The surface covered by this nanobody lies on the Sco4008 C-terminal domain-containing protein, an HTH-type transcriptional repressor from Actinomycetes. It is mostly helical. On one side, target Ala44, Ile45 and Ala48 form a nonpolar patch bordered by Arg47, His51, Arg52 and Gln55. On the other lie target Ile13, Tyr16, Phe17 and His23. All structures and outcomes here are computed, not measured, so each binding effect is a prediction.

Target sequence: MDPTDLPGYAGRIHDYFAAQPEHFRLMTWGQLELAAPGVRPDDAIQRAAAHRIEQLRTAQETGHLDPAWDPLDVLVFVNQIAMSWANRPDLARTLSPEDHALHLAARRAAIVAAVQRLFPATP

Starting nanobody: QWQLVESGGGLVQAGGSLRLSCTASGFTVSTALMGWYRQTAGNEREWVAFIYDDGTLDYADSVKGRFTISRDNAKNTVYLQMNSLKPEDTAVYYCAAHDTMTRDSSWGQGTPVTVSS

Predicted structure:
């Protein structure tokens, strides 16, 4: 994750789950299991999350990310927006095959644009 | 399928050096959280080092300044350079790949390292 280009990160997350829809199901099941009482994330998950939070905090300190946000909220919001279409296969099934490529590009562009408006990329 | 093959383990004297290699197939190592772990008999697997997708390095306190993790994307390989080895570094060393999006992990079969006094 590049905390100075959260729109680009969101686009890459979208592309990952668009290419690997079974991985989205695995991720969703893992989230449900972590919500169960007495379940703790493993050490790699905890360290990855801590690393992402530190990246965002450093970007705020260096003027690349608005310091008014809680870094945890930034991480949650960017990931949710990036996965928004992976979560709606029902809507994707209503598209005609002829329009499919145009609709895929438009969905990716909307995700990137939404994240750009919230967390603009910085040089 | 994500597959990992470790190599470079062996017997070395205290104060010596070894370089472990972990070659990946089925994925690109720069897209995952890559790491090294070690395990002694009767104990839990211990984290040693990570290289994050952004290239940031992270080390256990017990190995800082002695071990260096690195990545060669062209060879799809992660390395652990182990210097100033101590008898307490004796373990089976495992390479791991963590998909932080799915929380799934892949493990190598391990490479044994023995450090004699």
């Amino acid at each position: 994750m590049d905390p100075t280009d959260l729109p680009g990160y969101a686009g890459r997350i979208h592309d990952y789950f668009a290419a690997q829809p079974e991985h989205f199901r695995l991720m969703t099941w893992g989230q449900l299991e972590l919500a169960a009482p007495g379940v703790r994330p493993d050490d790699a998950i905890q360290r990855a999350a801590a690393h992402r939070i530190e990246q965002l905090r450093t970007a705020q300190e260096t003027g690349h990310l608005d310091p008014a946000w809680d870094p945890l909220d930034v991480l949650v919001f960017v990931n949710q927006i990036a996965m928004s279409w992976a979560n709606r296969p029902d809507l994707a099934r209503t598209l005609s095959p002829e329009d499919h490529a145009l609709h895929l590009a438009a969905r990716r562009a909307a995700i990137v644009a939404a994240v750009q408006r919230l967390f603009p990329a910085t040089p | 399928q994500w597959q990992l093959v470790e190599s470079g383990g062996g017997l070395v004297q205290a104060g010596g050096s070894l370089r472990l290699s972990c070659t990946a197939s089925g994925f690109t190592v720069s897209t995952a959280l890559m790491g090294w772990y070690r395990q002694t008999a009767g104990n839990e697997r211990e984290w040693v080092a990570f290289i994050y997708d952004d290239g940031t390095l992270d080390y256990a306190d017990s190995v800082k300044g002695r071990f260096t993790i690195s990545r060669d994307n062209a060879k799809n390989t992660v390395y652990l350079q182990m210097n100033s080895l101590k008898p307490e570094d004796t373990a089976v060393y495992y390479c791991a790949a963590h998909d932080t999006m799915t929380r799934d992990s892949s493990w190598g079969q391990g490479t044994p390292v023995t450090v004699s006094s």

Numbering runs sequentially along each chain, with no antibody scheme. Mutations are always in the binder, and each candidate is built from and compared with the reference, the best design so far.

Candidate 1, Y52T with T100Y, is predicted to be strongly unfavorable for binding. In the reference, binder Tyr52 in CDR2 rests against target His51, and binder Thr100 in CDR3 meets target Ala48. The candidate cannot be placed reliably, so its contacts are unknown. Losing the ring beside the histidine is a plausible cost, but the pair does not separate the two effects.

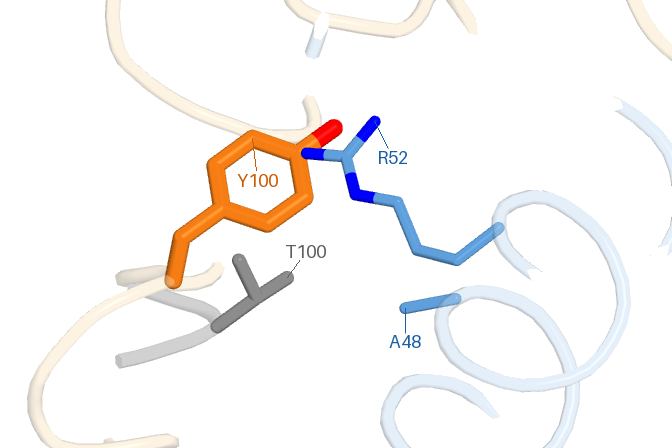
T100Y overlaid on the reference pose near target Ala48 and Arg52, with the old side chain gray, the new one orange and the target residues blue. Here and below, any dashes link polar atoms that lie close in one sampled model; the discussion ignores those that don't recur across predictions.

In candidate 2, H98Y with D104K does not appreciably alter predicted binding. Binder His98 in CDR3 touches target Ala44, and the tyrosine extends this to Ile45 and Ala48. Binder position 104 has no lasting contact as either residue. Elsewhere, hydrogen bonds form to target Asp42 and Asp43, while the one to Tyr16 and some packing disappear. Gains and losses may cancel, and the reference stays.

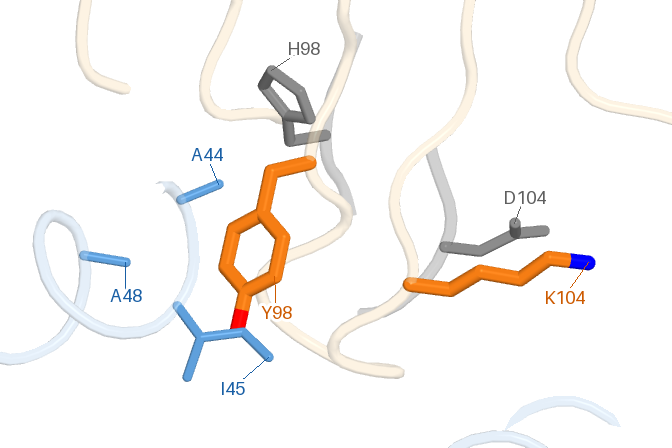
H98Y and D104K, shown with target Ala44, Ile45 and Ala48.

Candidate 3, H98Y with M101R, is annotated as a probable worse binder in the model. Binder Met101 in CDR3 normally lies against target Ile13 and Phe17, and the mutant has no dependable pose. Since H98Y is tolerated in candidate 2, suspicion falls on the arginine, which would bring a charge onto a nonpolar surface.

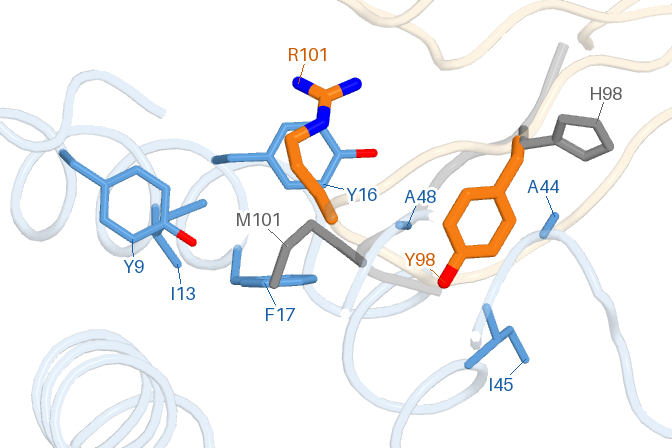
M101R and H98Y, shown with target Ile13, Tyr16, Phe17, Ala44, Ile45 and Ala48.

With F50V and D53H applied in candidate 4, binding is expected to be greatly reduced. Both sites are in CDR2, where binder Phe50 covers target Ala44 and Arg47, and binder Asp53 forms a salt bridge with target Arg52 and a hydrogen bond to the target's Met1 backbone. No clear arrangement replaces these contacts. Valine has less reach and histidine lacks the negative charge, so either could contribute.

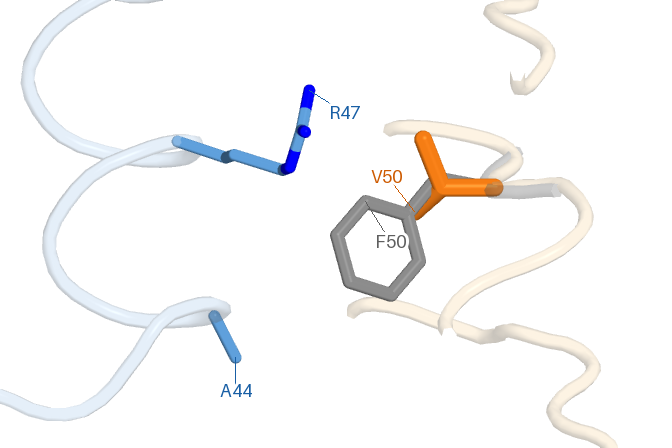
F50V overlaid on the reference pose beside target Ala44 and Arg47.

When F50Y and Y52Q are introduced in candidate 5, the modelled complex is much weaker. The two original binder rings span target Ala44, Arg47 and His51, whereas the new contacts are uncertain. An added hydroxyl at position 50 may be hard to accommodate, and a flexible glutamine at 52 may be a poor substitute for a flat ring.

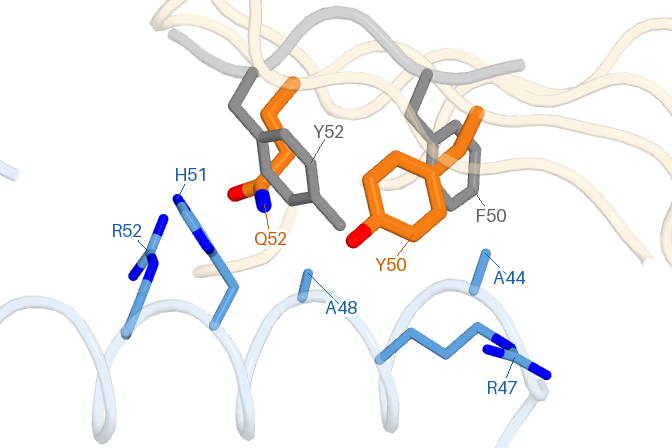
F50Y and Y52Q, shown with target Ala44, Arg47, Ala48, His51 and Arg52.

With D54S and T102V installed, candidate 6 is predicted to be a roughly equivalent binder. Binder Asp54 in CDR2 hydrogen-bonds to target His51 and Gln55, and serine keeps only the first bond. In CDR3, binder Thr102 touches target His23, and the similarly sized but nonpolar valine adds target Tyr16 and Leu26. Extra packing may offset the lost bond. Neither mutation is kept.

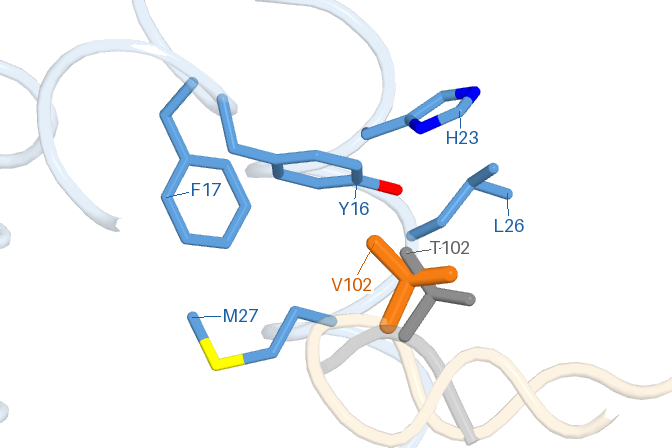
T102V among target Tyr16, Phe17, His23, Leu26 and Met27.

Candidate 7, D53T with D99R, is computed to be highly unfavorable for binding. It removes both the binder's salt bridge to target Arg52 and the CDR3 carboxylate that hydrogen-bonds to target Tyr16. With no trustworthy pose, the cause is a guess, but the shift toward positive charge may sit badly with an arginine-bearing surface.

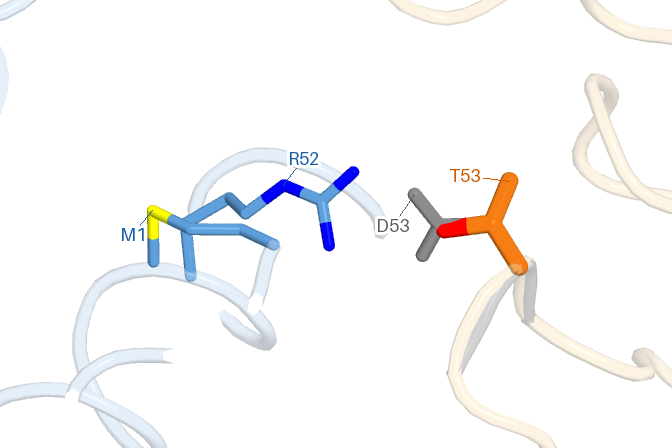
D53T overlaid on the reference pose near target Met1 and Arg52.

In candidate 8, D53P with M101R sharply reduces predicted binding. The old side chains engage target Met1 and Arg52, and Ile13 and Phe17, respectively; where the new ones sit is unresolved. This second loss involving M101R fits a preference for a nonpolar residue there, although proline also removes a charge and may distort CDR2.

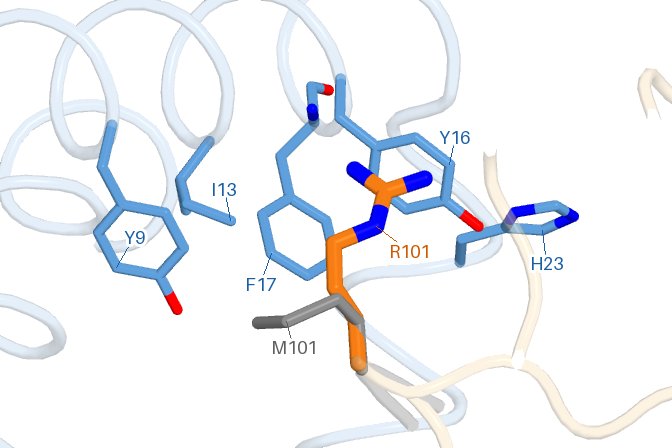
M101R overlaid on the reference pose among target Tyr9, Ile13, Tyr16, Phe17 and His23.

For candidate 9, D54W with T102W, the prediction reads: probably a far worse binder. Tryptophans replace the binder's hydrogen-bonding partner for target His51 and Gln55 and its small contact with target His23, and no convincing complex results. Both positions accept small replacements in candidate 6, which suggests too much bulk at one or both.

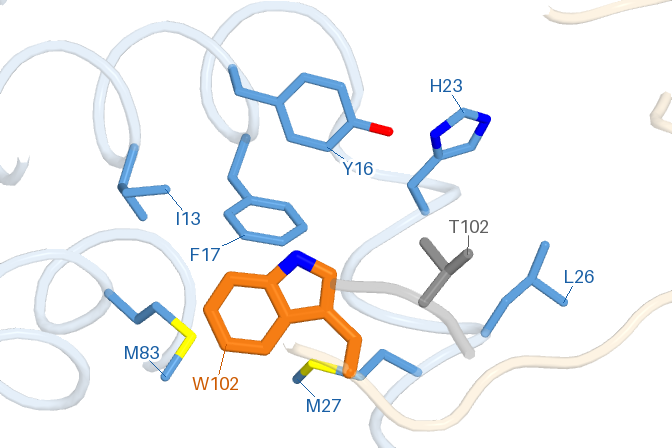
T102W, shown with target Ile13, Tyr16, Phe17, His23, Leu26 and Met27.

With F50I and Y52G applied in candidate 10, modelled binding falls steeply. Both CDR2 rings that lie along target Ala44, Arg47 and His51 are gone, and the binder's placement becomes uncertain. Isoleucine stays nonpolar but has a different shape, while glycine offers no side chain and may loosen the loop.

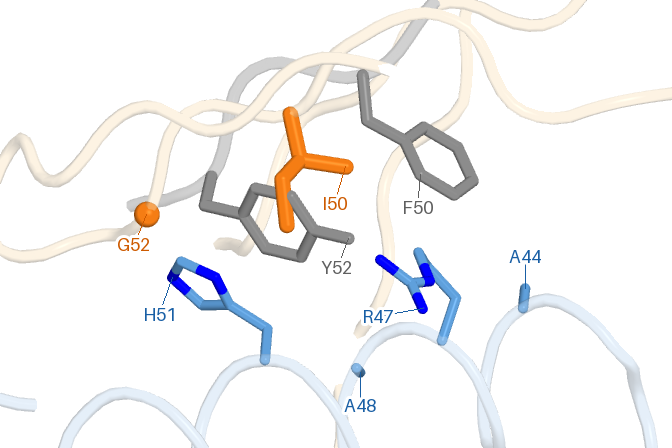
F50I and Y52G, shown with target Ala44, Arg47, Ala48 and His51.

When F50L and D58Y are introduced in candidate 11, the complex is predicted to be far weaker. In the reference, target Arg47 is held by packing from binder Phe50 and a salt bridge from binder Asp58, also in CDR2. The new geometry is unreliable, but disturbing two partners of the same arginine is a reasonable explanation.

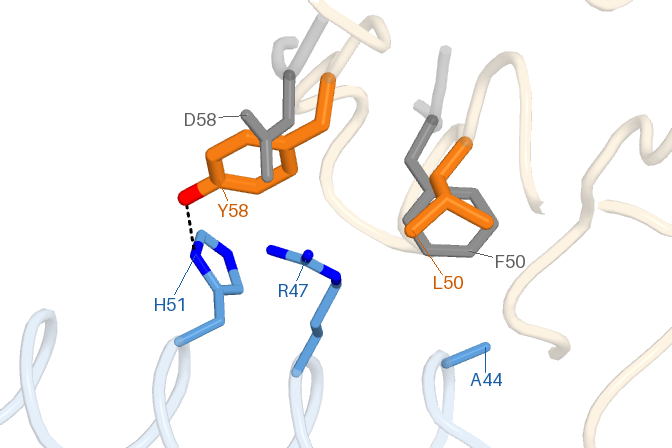
F50L and D58Y near target Ala44, Arg47 and His51.

With D54Q and D99L installed, candidate 12 is expected to prove a markedly inferior binder. The original aspartates hydrogen-bond to target His51 and Gln55 from position 54, and to target Tyr16 from position 99. The candidate settles into no credible pose. Glutamine may be too long for its site, and a leucine side chain cannot hydrogen-bond, but neither effect is isolated.

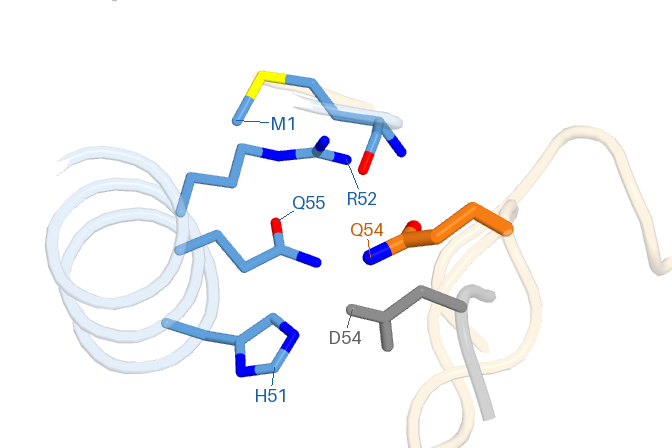
D54Q near target Met1, His51, Arg52 and Gln55.

Candidate 13, D53Q with R103L, is about neutral for predicted binding. Binder Gln53 gives up the links to target Met1 and Arg52. In CDR3, binder Leu103 keeps the arginine's contact with target Ile45 but not with Leu34. New packing appears on target Asp43 and Ala44, while binder Thr100 leaves target Ala48. The salt bridge to Arg52 thus seems dispensable in this setting. The starting design remains the reference.

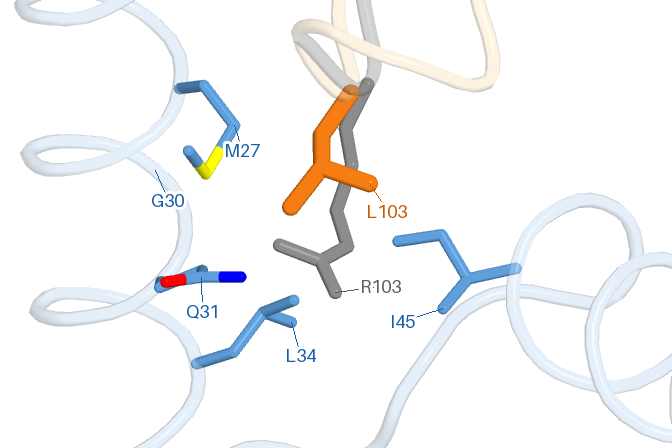
R103L among target Met27, Gly30, Gln31, Leu34 and Ile45.

In candidate 14, Y52H with H98L reduces computed binding. Binder Tyr52 and His98 contact target His51 and Ala44, respectively, and their replacements cannot be located with confidence. A smaller, more polar ring at 52 may cover the target histidine less well, in line with the other losses that involve this tyrosine, though the leucine's share is unknown.

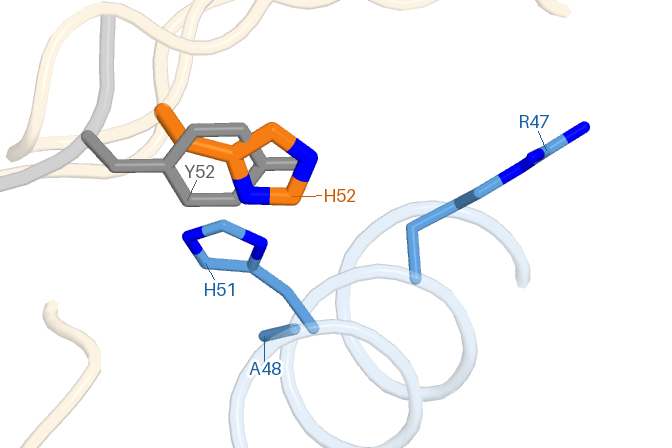
Y52H beside target Arg47, Ala48 and His51.

Candidate 15, T100F with D104K, is annotated as a probable better binder in the model. Where binder Thr100 touches only target Ala48, phenylalanine also reaches target Arg52. Binder Lys104 now leans on target Leu26, whereas the aspartate has no stable partner. Binder Leu33 and His98 gain target Ala48 and Ile45, respectively, and binder Arg103 loses target Leu34. A ring suits the space over a small alanine and beside an arginine, and D104K brings no net gain in candidate 2, so T100F is the likelier cause, though it is not tested alone. This candidate becomes the reference.

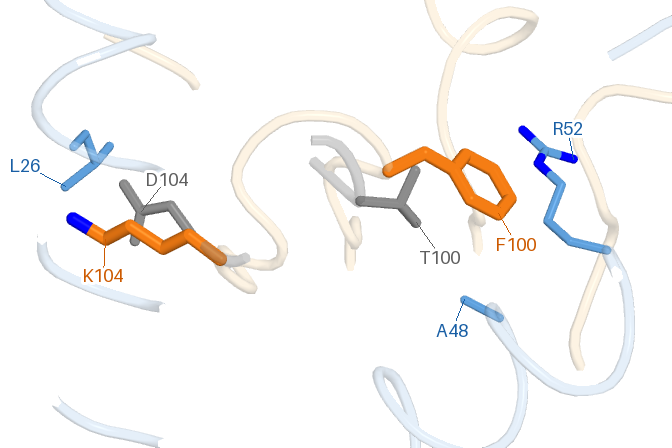
T100F and D104K, shown with target Leu26, Ala48 and Arg52.

With H98V and F100Y applied in candidate 16, binding is predicted to be enhanced. Binder Val98 retains the histidine's contacts with target Ala44 and Ile45 and adds Ala48, plausibly a better match for this nonpolar patch. Binder Tyr100 keeps the same partners as phenylalanine, so the contacts show no role for its hydroxyl. The binder's framework Tyr37 now meets target Asp43 and Ala44, hydrogen-bonding to the latter's backbone. The gain comes even though binder Asp58 loses its salt bridge to target Arg47 and binder Asp99 its bond to target Tyr16. Both mutations enter the reference.

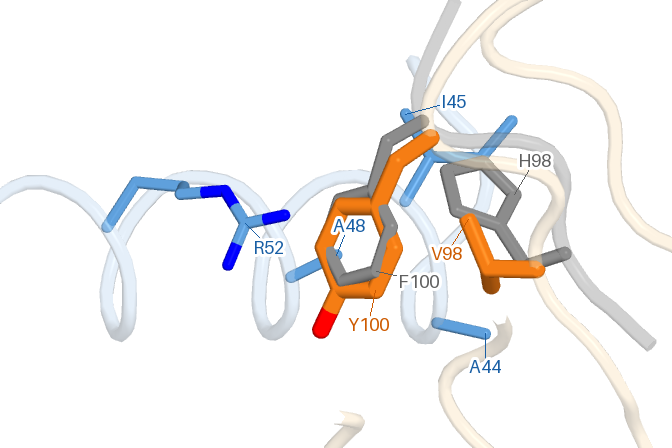
H98V and F100Y, shown with target Ala44, Ile45, Ala48 and Arg52.

When V98L and T102L are introduced in candidate 17, the modelled complex is tighter. Binder Leu98 holds target Ala44 and Ile45 but no longer Ala48, and binder Leu102 touches target His23 just as threonine does. Binder Arg103 gains packing on target Ile45 as binder Ser105 loses it, and binder Tyr37 stops packing against target Ala44. These contacts do not clearly explain the gain, though larger nonpolar side chains may fill the sites more fully. Both mutations are kept.

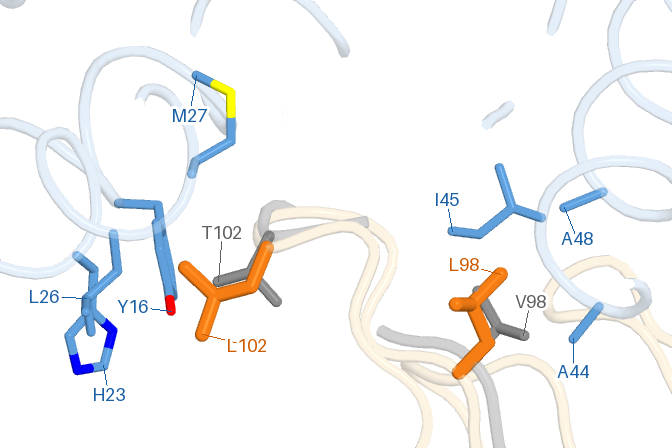
V98L and T102L, shown with target Tyr16, His23, Leu26, Ala44, Ile45 and Ala48.

Candidate 17 is the best design overall. It differs from the start by H98L, T100Y, T102L and D104K, is predicted to bind far better, and has a confidently modelled interface.

Final nanobody: QWQLVESGGGLVQAGGSLRLSCTASGFTVSTALMGWYRQTAGNEREWVAFIYDDGTLDYADSVKGRFTISRDNAKNTVYLQMNSLKPEDTAVYYCAALDYMLRKSSWGQGTPVTVSS

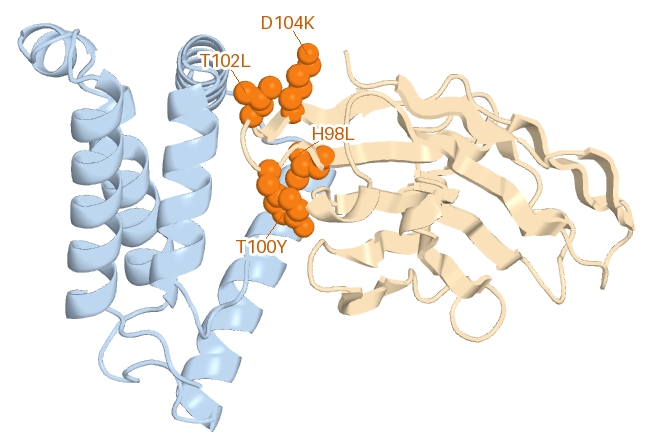
The whole final complex, with the target pale blue, the binder pale orange and the side chains that differ from the start as orange spheres.

For this target, the predictions favor aromatic binder residues along the helix that runs through target Ala44 and Arg52: Phe50 against target Ala44 and Arg47, Tyr52 against target His51, and tyrosine or phenylalanine at 100 against target Ala48 and Arg52. Every candidate that changes binder position 50 or 52 fares worse, although always with a second mutation. Binder Tyr100 and Leu98 each appear in a losing pair with a change at 52 and later in an improvement, which points to Tyr52 as the residue to preserve.

In CDR3, the predictions also favor medium-sized nonpolar side chains: leucine or valine at 98 on target Ala44 and Ile45, methionine at 101 on target Ile13, Tyr16 and Phe17, and leucine at 102 on target His23. Binder Leu33 and Trp47 add packing, while binder Lys104 has no steady contact in the final model.

Polar binder residues complete the interface, with Asp53 and Asp54 facing target Arg52, His51 and Gln55, and Tyr37, Arg103 and Ser105 bonding to target Asp43, Gln31 and Asp42, respectively. Individual polar links appear exchangeable, yet both candidates that replace binder Asp99 fare far worse, so that position merits caution. The predictions argue against altering the CDR2 rings, placing arginine at 101, or putting tryptophan at 54 and 102 together.